Interviewer: How does an antibody Fv grip a surface that mixes charged side chains with small polar groups and an aromatic ring? That is the problem posed by this Cro/CI family transcriptional regulator from Burkholderiales.

The target sequence: MEKLLAYLNSLQKAPRQRFVERCNTSEAYLRKAISKGQRLGESLCIKVDRESGGAVRCEDLRPDVDWAYLRDAPLPQAMQEVAHG

The starting binder: VH: QVQLQESGPGLVKPSETLSLTCTVSGYSIGSYDLWGWIRQPPGKGLEWIGSIEYSGSTYYNPSLKTRVTISVDTSKNQFSLKLSSVTAADTAVYYCARGDFLESEVTDELYLIFDIWGQGTMVTVSS VL: QSALTQPPSASGSPGQSVTISCTGTSSDVGNLDFVSWYQQHPGKAPKLMIYEVSKRPSGVPDRFSGSKSGNTASLTVSGLQAEDEADYYCSSNAGFLTQVFGGGTKLTVL

A model of the two together, with the target as the first chain:
């Protein structure tokens, strides 16, 4: 959560507004969660990781979740076939 | 103890701007909560008008959006509502409220509850 | 605009149970996972009774309960008491952090 606070504070107002919009969340909620030590939901963690360009990783937000397993799991066969296109 | 109190004129003429202020005591408005306005015409139901968060971001009822401005003044610990071009249909009790952000355990989506309300103030739109 | 439909009235005798429904459209009802219920006594501000379908804030008696099935959320008041006579409103998101209230149900204790 310290990395998320530093990341938010590193952004100017307009880029910060775009970041939270792309995460489908609000600045006030993220700051409230940081302030109270409240855990973020897994979907929000993924969005923060993605939209920060990895500056804030899922592992930084939710170390209790086995993100490494998810990253190493094979895609379902139907999705693997689509990836050939 | 957190308290919210609405203040402003109880009578507004048609076509003018309704202007209300909510004063927050026992709690900092600079916190990371959401601050909302809800109204209730006499004998009718609740209608959410809009909300503002600490950052200045606003969320408005689409049916009112073109006439509504909500603002915050952290130095006075207040937030305000302006509703322009009023008609008799805008006659209502106006409430201010504190909104708490919650993340759904099921969907991970944000949603809002209003957990602390002001007493309400009656505003009549009449000639 | 109200996308949430409540019956205009409900009634029950002391000690009985009463259920108030809140029915939305597929876009609002499908997202009823964050439905809230507010109680309003005459001349008073609303009070939050239920949030996230079935959760009670501190201080709300457990005889108030909530549930959801399909496109309908429900508030059940068991062990009905005279002070439960009030108006009840459901609320849900209509979009990102935008709110809608149901039309309200007047609960009468007979």
């Amino acid at each position: 959560m310290e990395k998320l606070l530093a990341y938010l504070n590193s952004l100017q107002k307009a880029p910060r507004q775009r970041f939270v919009e792309r995460c489908n969340t609000s600045e006030a909620y993220l700051r409230k969660a940081i302030s109270k030590g409240q855990r973020l939901g897994e979907s929000l963690c993924i969005k923060v990781d993605r939209e920060s360009g990895g500056a804030v990783r899922c592992e930084d937000l939710r170390p209790d979740v086995d993100w490494a397993y998810l990253r190493d799991a094979p895609l379902p066969q139907a999705m693997q076939e689509v990836a050939h296109g | 103890q957190v308290q919210l109190q609405e203040s402003g004129p109880g009578l507004v003429k048609p076509s003018e701007t309704l202007s209300l202020t909510c004063t927050v005591s026992g709690y900092s408005i600079g916190s990371y909560d959401l601050w909302g306005w809800i109204r209730q015409p006499p004998g009718k139901g609740l209608e959410w008008i809009g909300s503002i968060e600490y950052s200045g971001s606003t969320y408005y009822n689409p049916s009112l959006k073109t006439r509504v401005t909500i603002s915050v003044d952290t130095s006075k610990n207040q937030f305000s509502l302006k509703l322009s071009s009023v008609t008799a249909a805008d006659t209502a009790v106006y409430y201010c409220a504190r909104g708490d952000f919650l993340e759904s355990e099921v969907t991970d989506e944000l949603y809002l509850i209003f957990d602390i309300w002001g007493q309400g103030t009656m505003v009549t739109v009449s000639s | 605009q109200s996308a949430l439909t409540q019956p205009p009235s409900a009634s029950g005798s002391p000690g009985q149970s009463v259920t108030i429904s809140c029915t939305g459209t597929s876009s609002d009802v499908g997202n009823l996972d964050f439905v809230s219920w507010y109680q309003q006594h005459p001349g008073k501000a609303p009070k939050l009774m239920i949030y996230e379908v079935s959760k009670r804030p501190s201080g709300v008696p457990d005889r108030f309960s909530g549930s959801k099935s399909g496109n309908t959320a429900s508030l059940t008041v068991s062990g009905l008491q005279a002070e439960d006579e009030a108006d009840y409103y459901c609320s849900s998101n209509a979009g990102f952090l935008t709110q809608v209230f149901g039309g309200g149900t007047k609960l009468t204790v007979l």

Designer: The structures and binding outcomes here are all computed, not measured. Numbering runs sequentially along each chain, without an antibody scheme.

Interviewer: Heavy-chain Ser55 grazes target Lys13 and Glu27, while Leu102 and Ile113 lack steady contacts. Would S55T/L102E/I113L strengthen the grip?

Designer: Yes, predicted binding strengthens, making this the running best. Thr55 rests against target Glu27, and Leu113 stays uninvolved. Glu102 forms a salt bridge with target Lys32 and a hydrogen bond with Gln38. Charge pairing plausibly helps, though no edit is isolated.

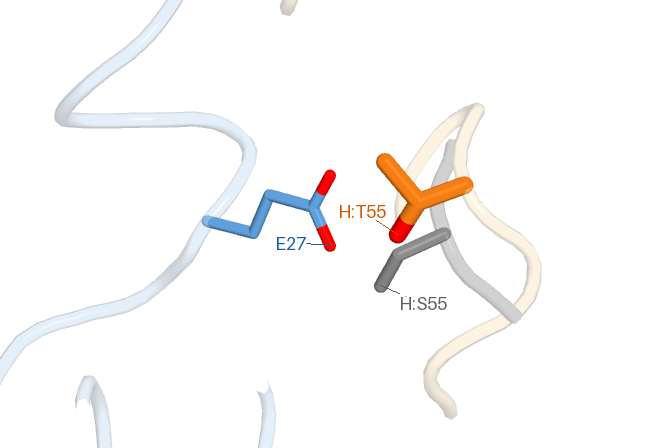
Heavy-chain S55T beside target Glu27, with the old side chain gray, the new orange and the target blue. These views use one predicted model apiece and draw its polar contacts as dashes; the text follows the consensus of the predictions, so the two can differ.

Interviewer: What's the outcome of heavy-chain G30S/E102L with light-chain Q99W? Only Glu102 has target partners, Lys32 and Gln38.

Designer: A large predicted reduction. None of the replacements engages the target, so losing the glutamate's polar bonds is a likely cause.

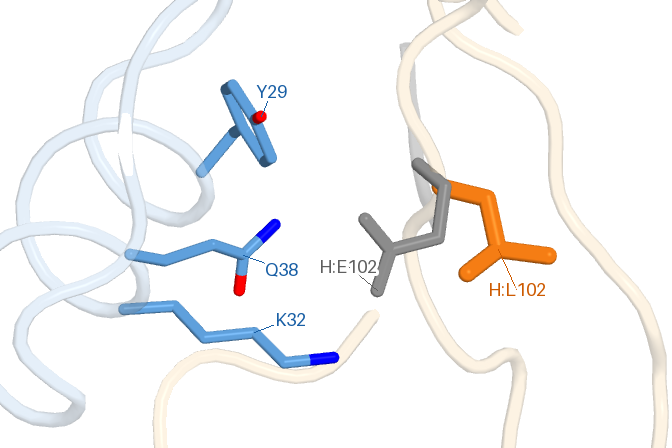
Heavy-chain E102L with target Tyr29, Lys32 and Gln38.

Interviewer: Heavy-chain Leu110 lies against target Thr25 and Tyr29, and light-chain Phe96 against target Asn24 and Thr25. Does L110M/F96Y reduce affinity?

Designer: No, predicted affinity increases, and both edits carry forward. Met110 keeps the same partners. Tyr96 meets target Glu21 and Asn24 and hydrogen-bonds to the Thr25 backbone, while heavy-chain Ser57 gains a bond to target Gln17. The added hydroxyl may suit this polar patch.

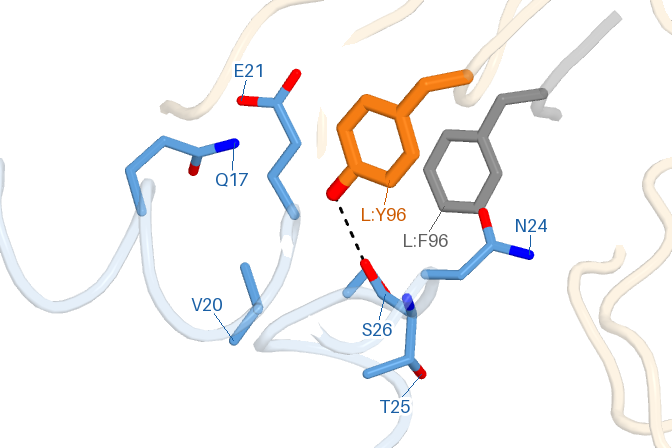
Light-chain F96Y with target Gln17, Glu21, Asn24 and Thr25.

Interviewer: Would heavy-chain E105A with light-chain N93R tighten the grip? Neither original residue has a steady target contact.

Designer: No, the modelled grip weakens sharply. Neither replacement reaches the target, and small packing shifts elsewhere don't explain the loss.

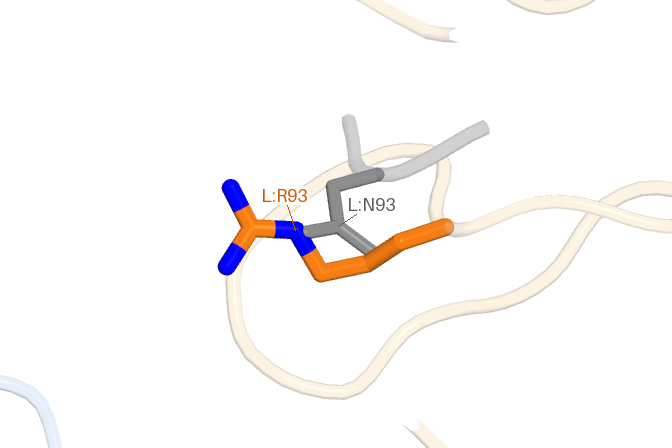
Light-chain N93R, with no target residue close enough to draw.

Interviewer: Heavy-chain Tyr54 touches target Ala28, and heavy-chain Tyr59 brushes Gln17 and Ser26. Light-chain Tyr96 contacts target Glu21, Asn24 and Thr25. What comes of Y54L/Y59V/Y96R?

Designer: A predicted reduction. Arg96 keeps those contacts and adds a salt bridge to target Glu21, but Leu54 and Val59 lose touch, and hydrogen bonds to target Ser26 and Ser35 disappear elsewhere. Those losses may outweigh the new charge pair.

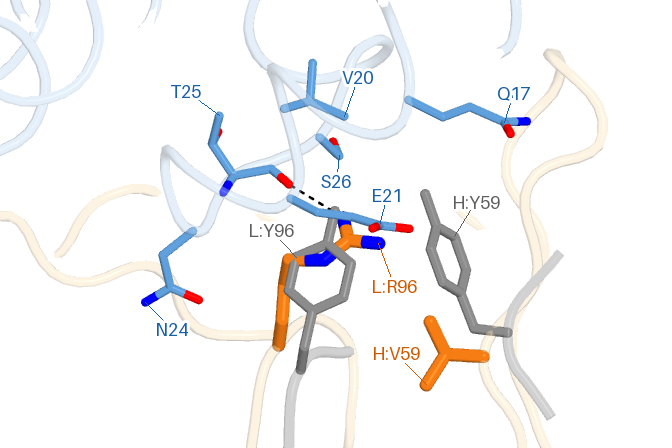
Light-chain Y96R and heavy-chain Y59V with target Gln17, Glu21, Asn24, Thr25 and Ser26.

Interviewer: Does heavy-chain G30S/D33E/E109G reduce affinity? Only Glu109 engages the target, through a hydrogen bond to Asn24 and a salt bridge to Lys47.

Designer: No, computed affinity rises, and this becomes the running best. Gly109 only skims target Asn24, and Ser30 and Glu33 make no steady contact. However, heavy-chain Asp108 now pairs with target Lys47 and no longer sits near target Glu42. Glycine may let the loop settle with less repulsion.

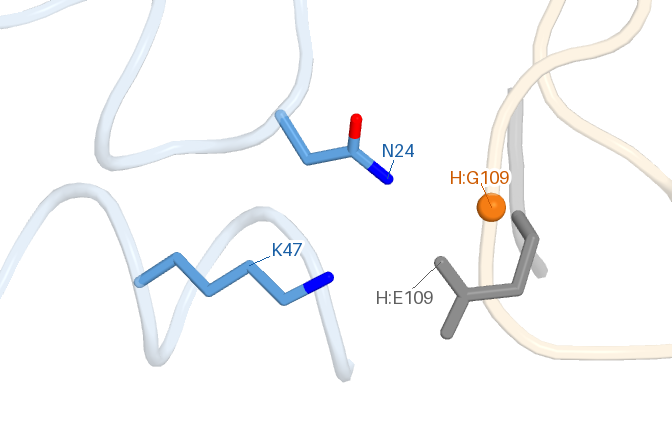
Heavy-chain E109G with target Asn24 and Lys47.

Interviewer: Heavy-chain Phe101 lies on target Thr25 and Ser26, and heavy-chain Asp108 bonds to Ser43 and Lys47. Light-chain Tyr96 engages target Gln17, Glu21 and Thr25. Would F101Y/D108N/Y96W strengthen binding?

Designer: No, it is predicted to weaken greatly. Tyr101 hydrogen-bonds to target Ser26 and the Tyr29 backbone, but Asn108 merely touches target Lys47. Trp96 covers target Asn24 through Ser26 without tyrosine's hydrogen bonds. Packing seems a poor substitute for the lost polar interactions.

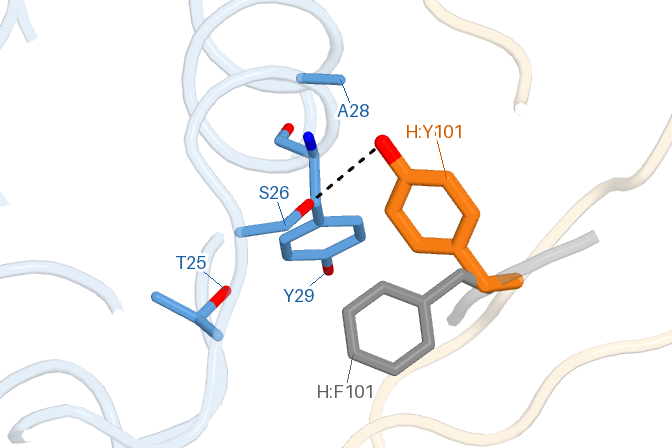
Heavy-chain F101Y with target Thr25, Ser26, Ala28 and Tyr29.

Interviewer: What's the outcome of heavy-chain Y32N/E102K with light-chain Y96F? Tyr32 contacts target Arg31, Lys32 and Ser35, Glu102 pairs with that lysine, and Tyr96 bonds to target Gln17 and Thr25.

Designer: A large predicted reduction, with no reliable placement of the binder. Plausibly, lysine repels target Lys32, while the other edits remove a packing ring and a bonding hydroxyl.

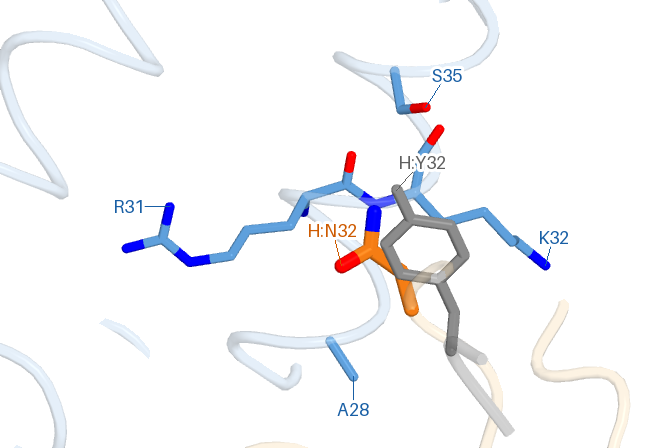
Heavy-chain Y32N with target Ala28, Arg31, Lys32 and Ser35.

Interviewer: Light-chain Asn93 and Gln99 have no steady target partners. Does N93R/Q99Y lower affinity?

Designer: Yes, predicted affinity falls steeply. Neither replacement gains a partner, so contacts offer no explanation. Both steps containing N93R fare badly, suggesting that arginine disturbs the binder itself, though it is not isolated.

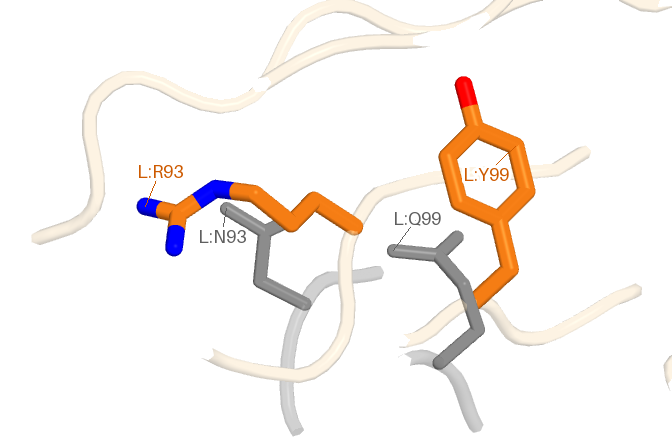
Light-chain N93R/Q99Y, with no target residue near enough to show.

Interviewer: Would heavy-chain E53D/F101R with light-chain Y96G improve the grip? Glu53 bonds to target Ser26 and touches Ala28, Phe101 covers target Thr25 and Ser26, and Tyr96 holds target Gln17, Glu21 and Thr25.

Designer: No, the modelled grip is far weaker, and the binding geometry becomes uncertain. Removing two rings and shortening an acid probably strips away too much support.

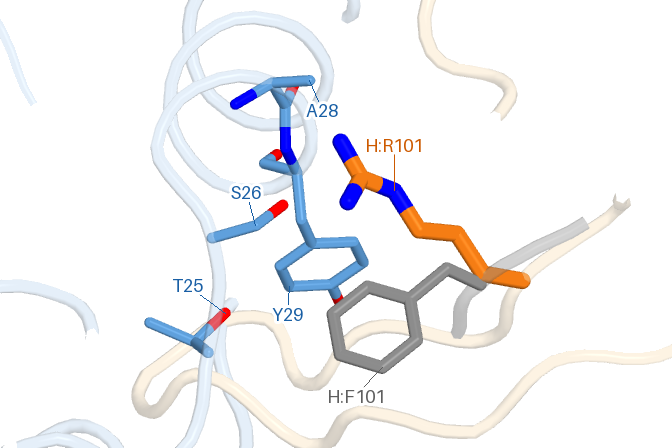
Heavy-chain F101R, laid onto the earlier design's pose, with target Thr25, Ser26, Ala28 and Tyr29.

Interviewer: Heavy-chain Thr55 touches target Glu27, and heavy-chain Glu102 pairs with target Lys32. What follows from T55S/E102D?

Designer: A large drop in predicted binding. Ser55 only grazes target Lys13 and Glu27. Asp102 hydrogen-bonds to target Tyr29 and Gln38 but lacks the salt bridge. Each side chain loses one carbon, so reach may matter as well as charge.

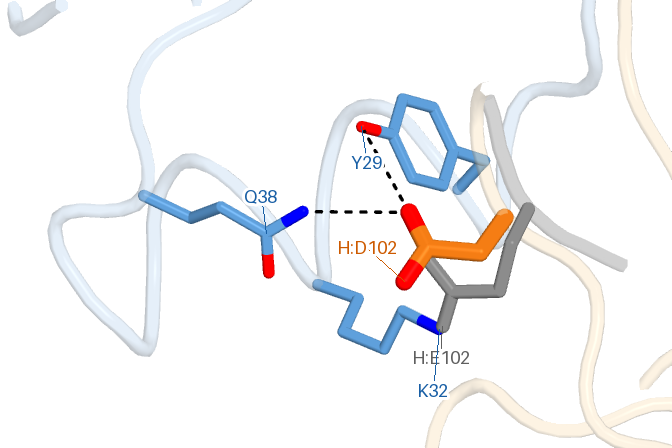
Heavy-chain E102D with target Tyr29, Lys32 and Gln38.

Interviewer: Does heavy-chain Y54A/D100T with light-chain L97F reduce affinity? Tyr54 rests on target Ala28, Asp100 brushes target Lys32, and Leu97 skims target Thr25 and Ser26.

Designer: Yes, expected affinity decreases greatly. Thr100 bonds to target Lys32 and Phe97 meets target Asn24 and Thr25, but Ala54 loses contact, and bonds to target Ser35 and Gln17 vanish elsewhere. The new contacts may come at the expense of the existing fit.

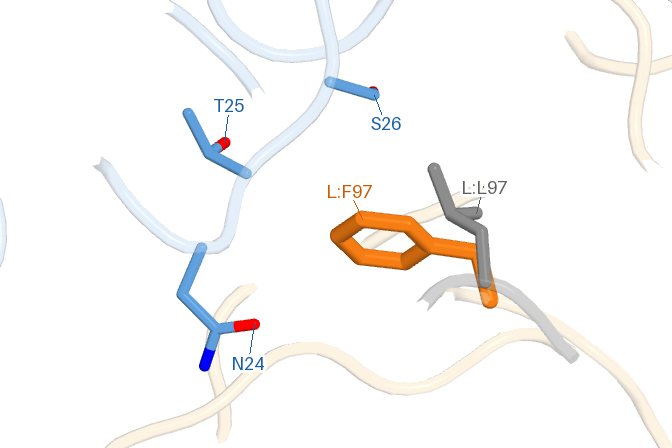
Light-chain L97F with target Asn24, Thr25 and Ser26.

Interviewer: Would heavy-chain E53N/E102M with light-chain L97Q strengthen binding? The glutamates bond to target Ser26 and Lys32 respectively, while Leu97 lightly contacts target Thr25 and Ser26.

Designer: No, predicted binding is much weaker, and no dependable arrangement emerges. Methionine cannot form the salt bridge, and asparagine may fall short of target Ser26.

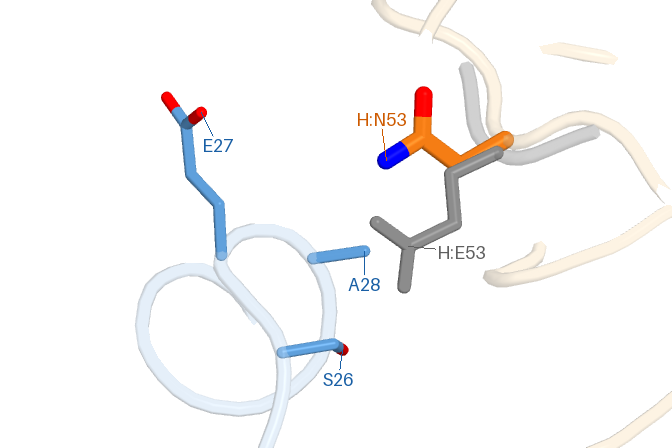
Heavy-chain E53N, laid onto the earlier design's pose, with target Ser26, Glu27 and Ala28.

Interviewer: Heavy-chain Gly109 grazes target Asn24, and heavy-chain Met110 sits against Thr25 and Tyr29. What's the outcome of G109S/M110Y?

Designer: A large computed reduction, leaving the new contacts uncertain. Serine may restrict the loop, or a rigid ring may not fit where leucine and methionine do.

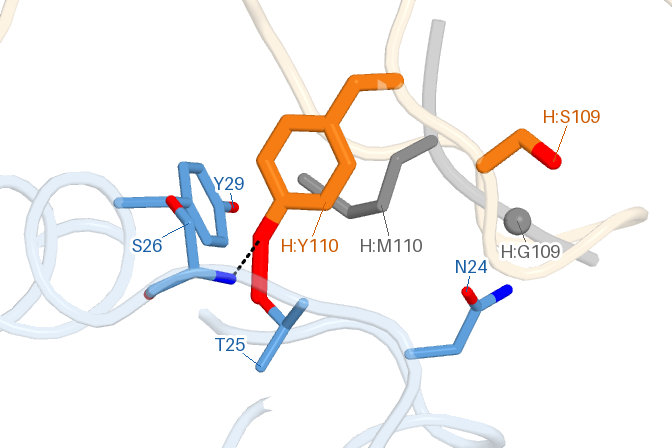
Heavy-chain G109S/M110Y with target Asn24, Thr25, Ser26 and Tyr29.

Interviewer: Does heavy-chain E53S/G109H lower affinity? Glu53 contacts target Ser26 and Ala28, while Gly109 just reaches target Asn24.

Designer: Yes, predicted affinity drops sharply, without a trustworthy pose. Serine may be too short to replace glutamate, and histidine may crowd the loop.

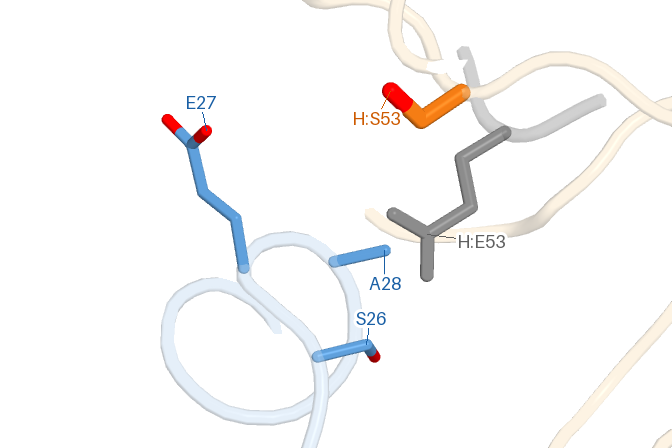
Heavy-chain E53S with target Ser26, Glu27 and Ala28.

Interviewer: Which design comes out best overall?

Designer: The one carrying heavy-chain G30S/D33E/S55T/L102E/E109G/L110M/I113L and light-chain F96Y. It is predicted to bind far better than the start, with a confidently modelled interface.

Its sequence: VH: QVQLQESGPGLVKPSETLSLTCTVSGYSISSYELWGWIRQPPGKGLEWIGSIEYTGSTYYNPSLKTRVTISVDTSKNQFSLKLSSVTAADTAVYYCARGDFEESEVTDGMYLLFDIWGQGTMVTVSS VL: QSALTQPPSASGSPGQSVTISCTGTSSDVGNLDFVSWYQQHPGKAPKLMIYEVSKRPSGVPDRFSGSKSGNTASLTVSGLQAEDEADYYCSSNAGYLTQVFGGGTKLTVL

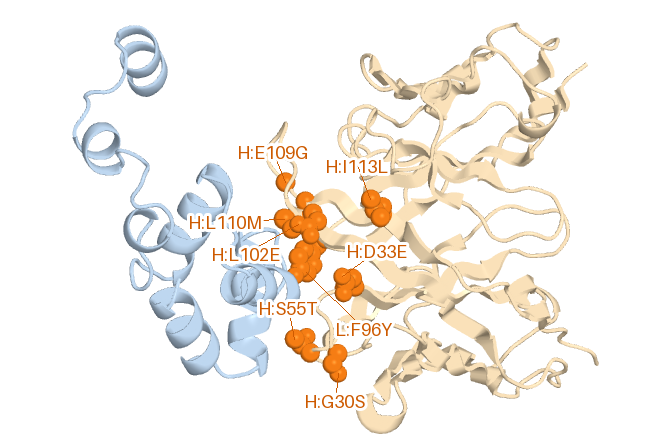
The whole final complex, with the target pale blue, the binder pale orange and side chains that differ from the start as orange spheres.

Interviewer: What does this target want from a binder?

Designer: The predictions favor well-placed heavy-chain acids: Glu102 for target Lys32, Asp108 for target Lys47 and Ser43, Glu53 for target Ser26, and Glu103 for target Tyr29 and the Gly41 backbone. Packing comes from heavy-chain rings at Tyr32, Tyr54 and Phe101, along with Thr55 and flexible Met110, while Gly109 may give the loop freedom. Light-chain Tyr96 offers both a ring and hydrogen bonding to the patch around target Gln17 and Thr25.

Because the edits come in groups, individual blame remains an inference. Still, the predictions favor avoiding shorter or non-acidic replacements for those acids, loss of the contacting rings, a ring at heavy-chain position 110, and bulky residues at light-chain positions 93 and 99, even though those two make no steady target contact.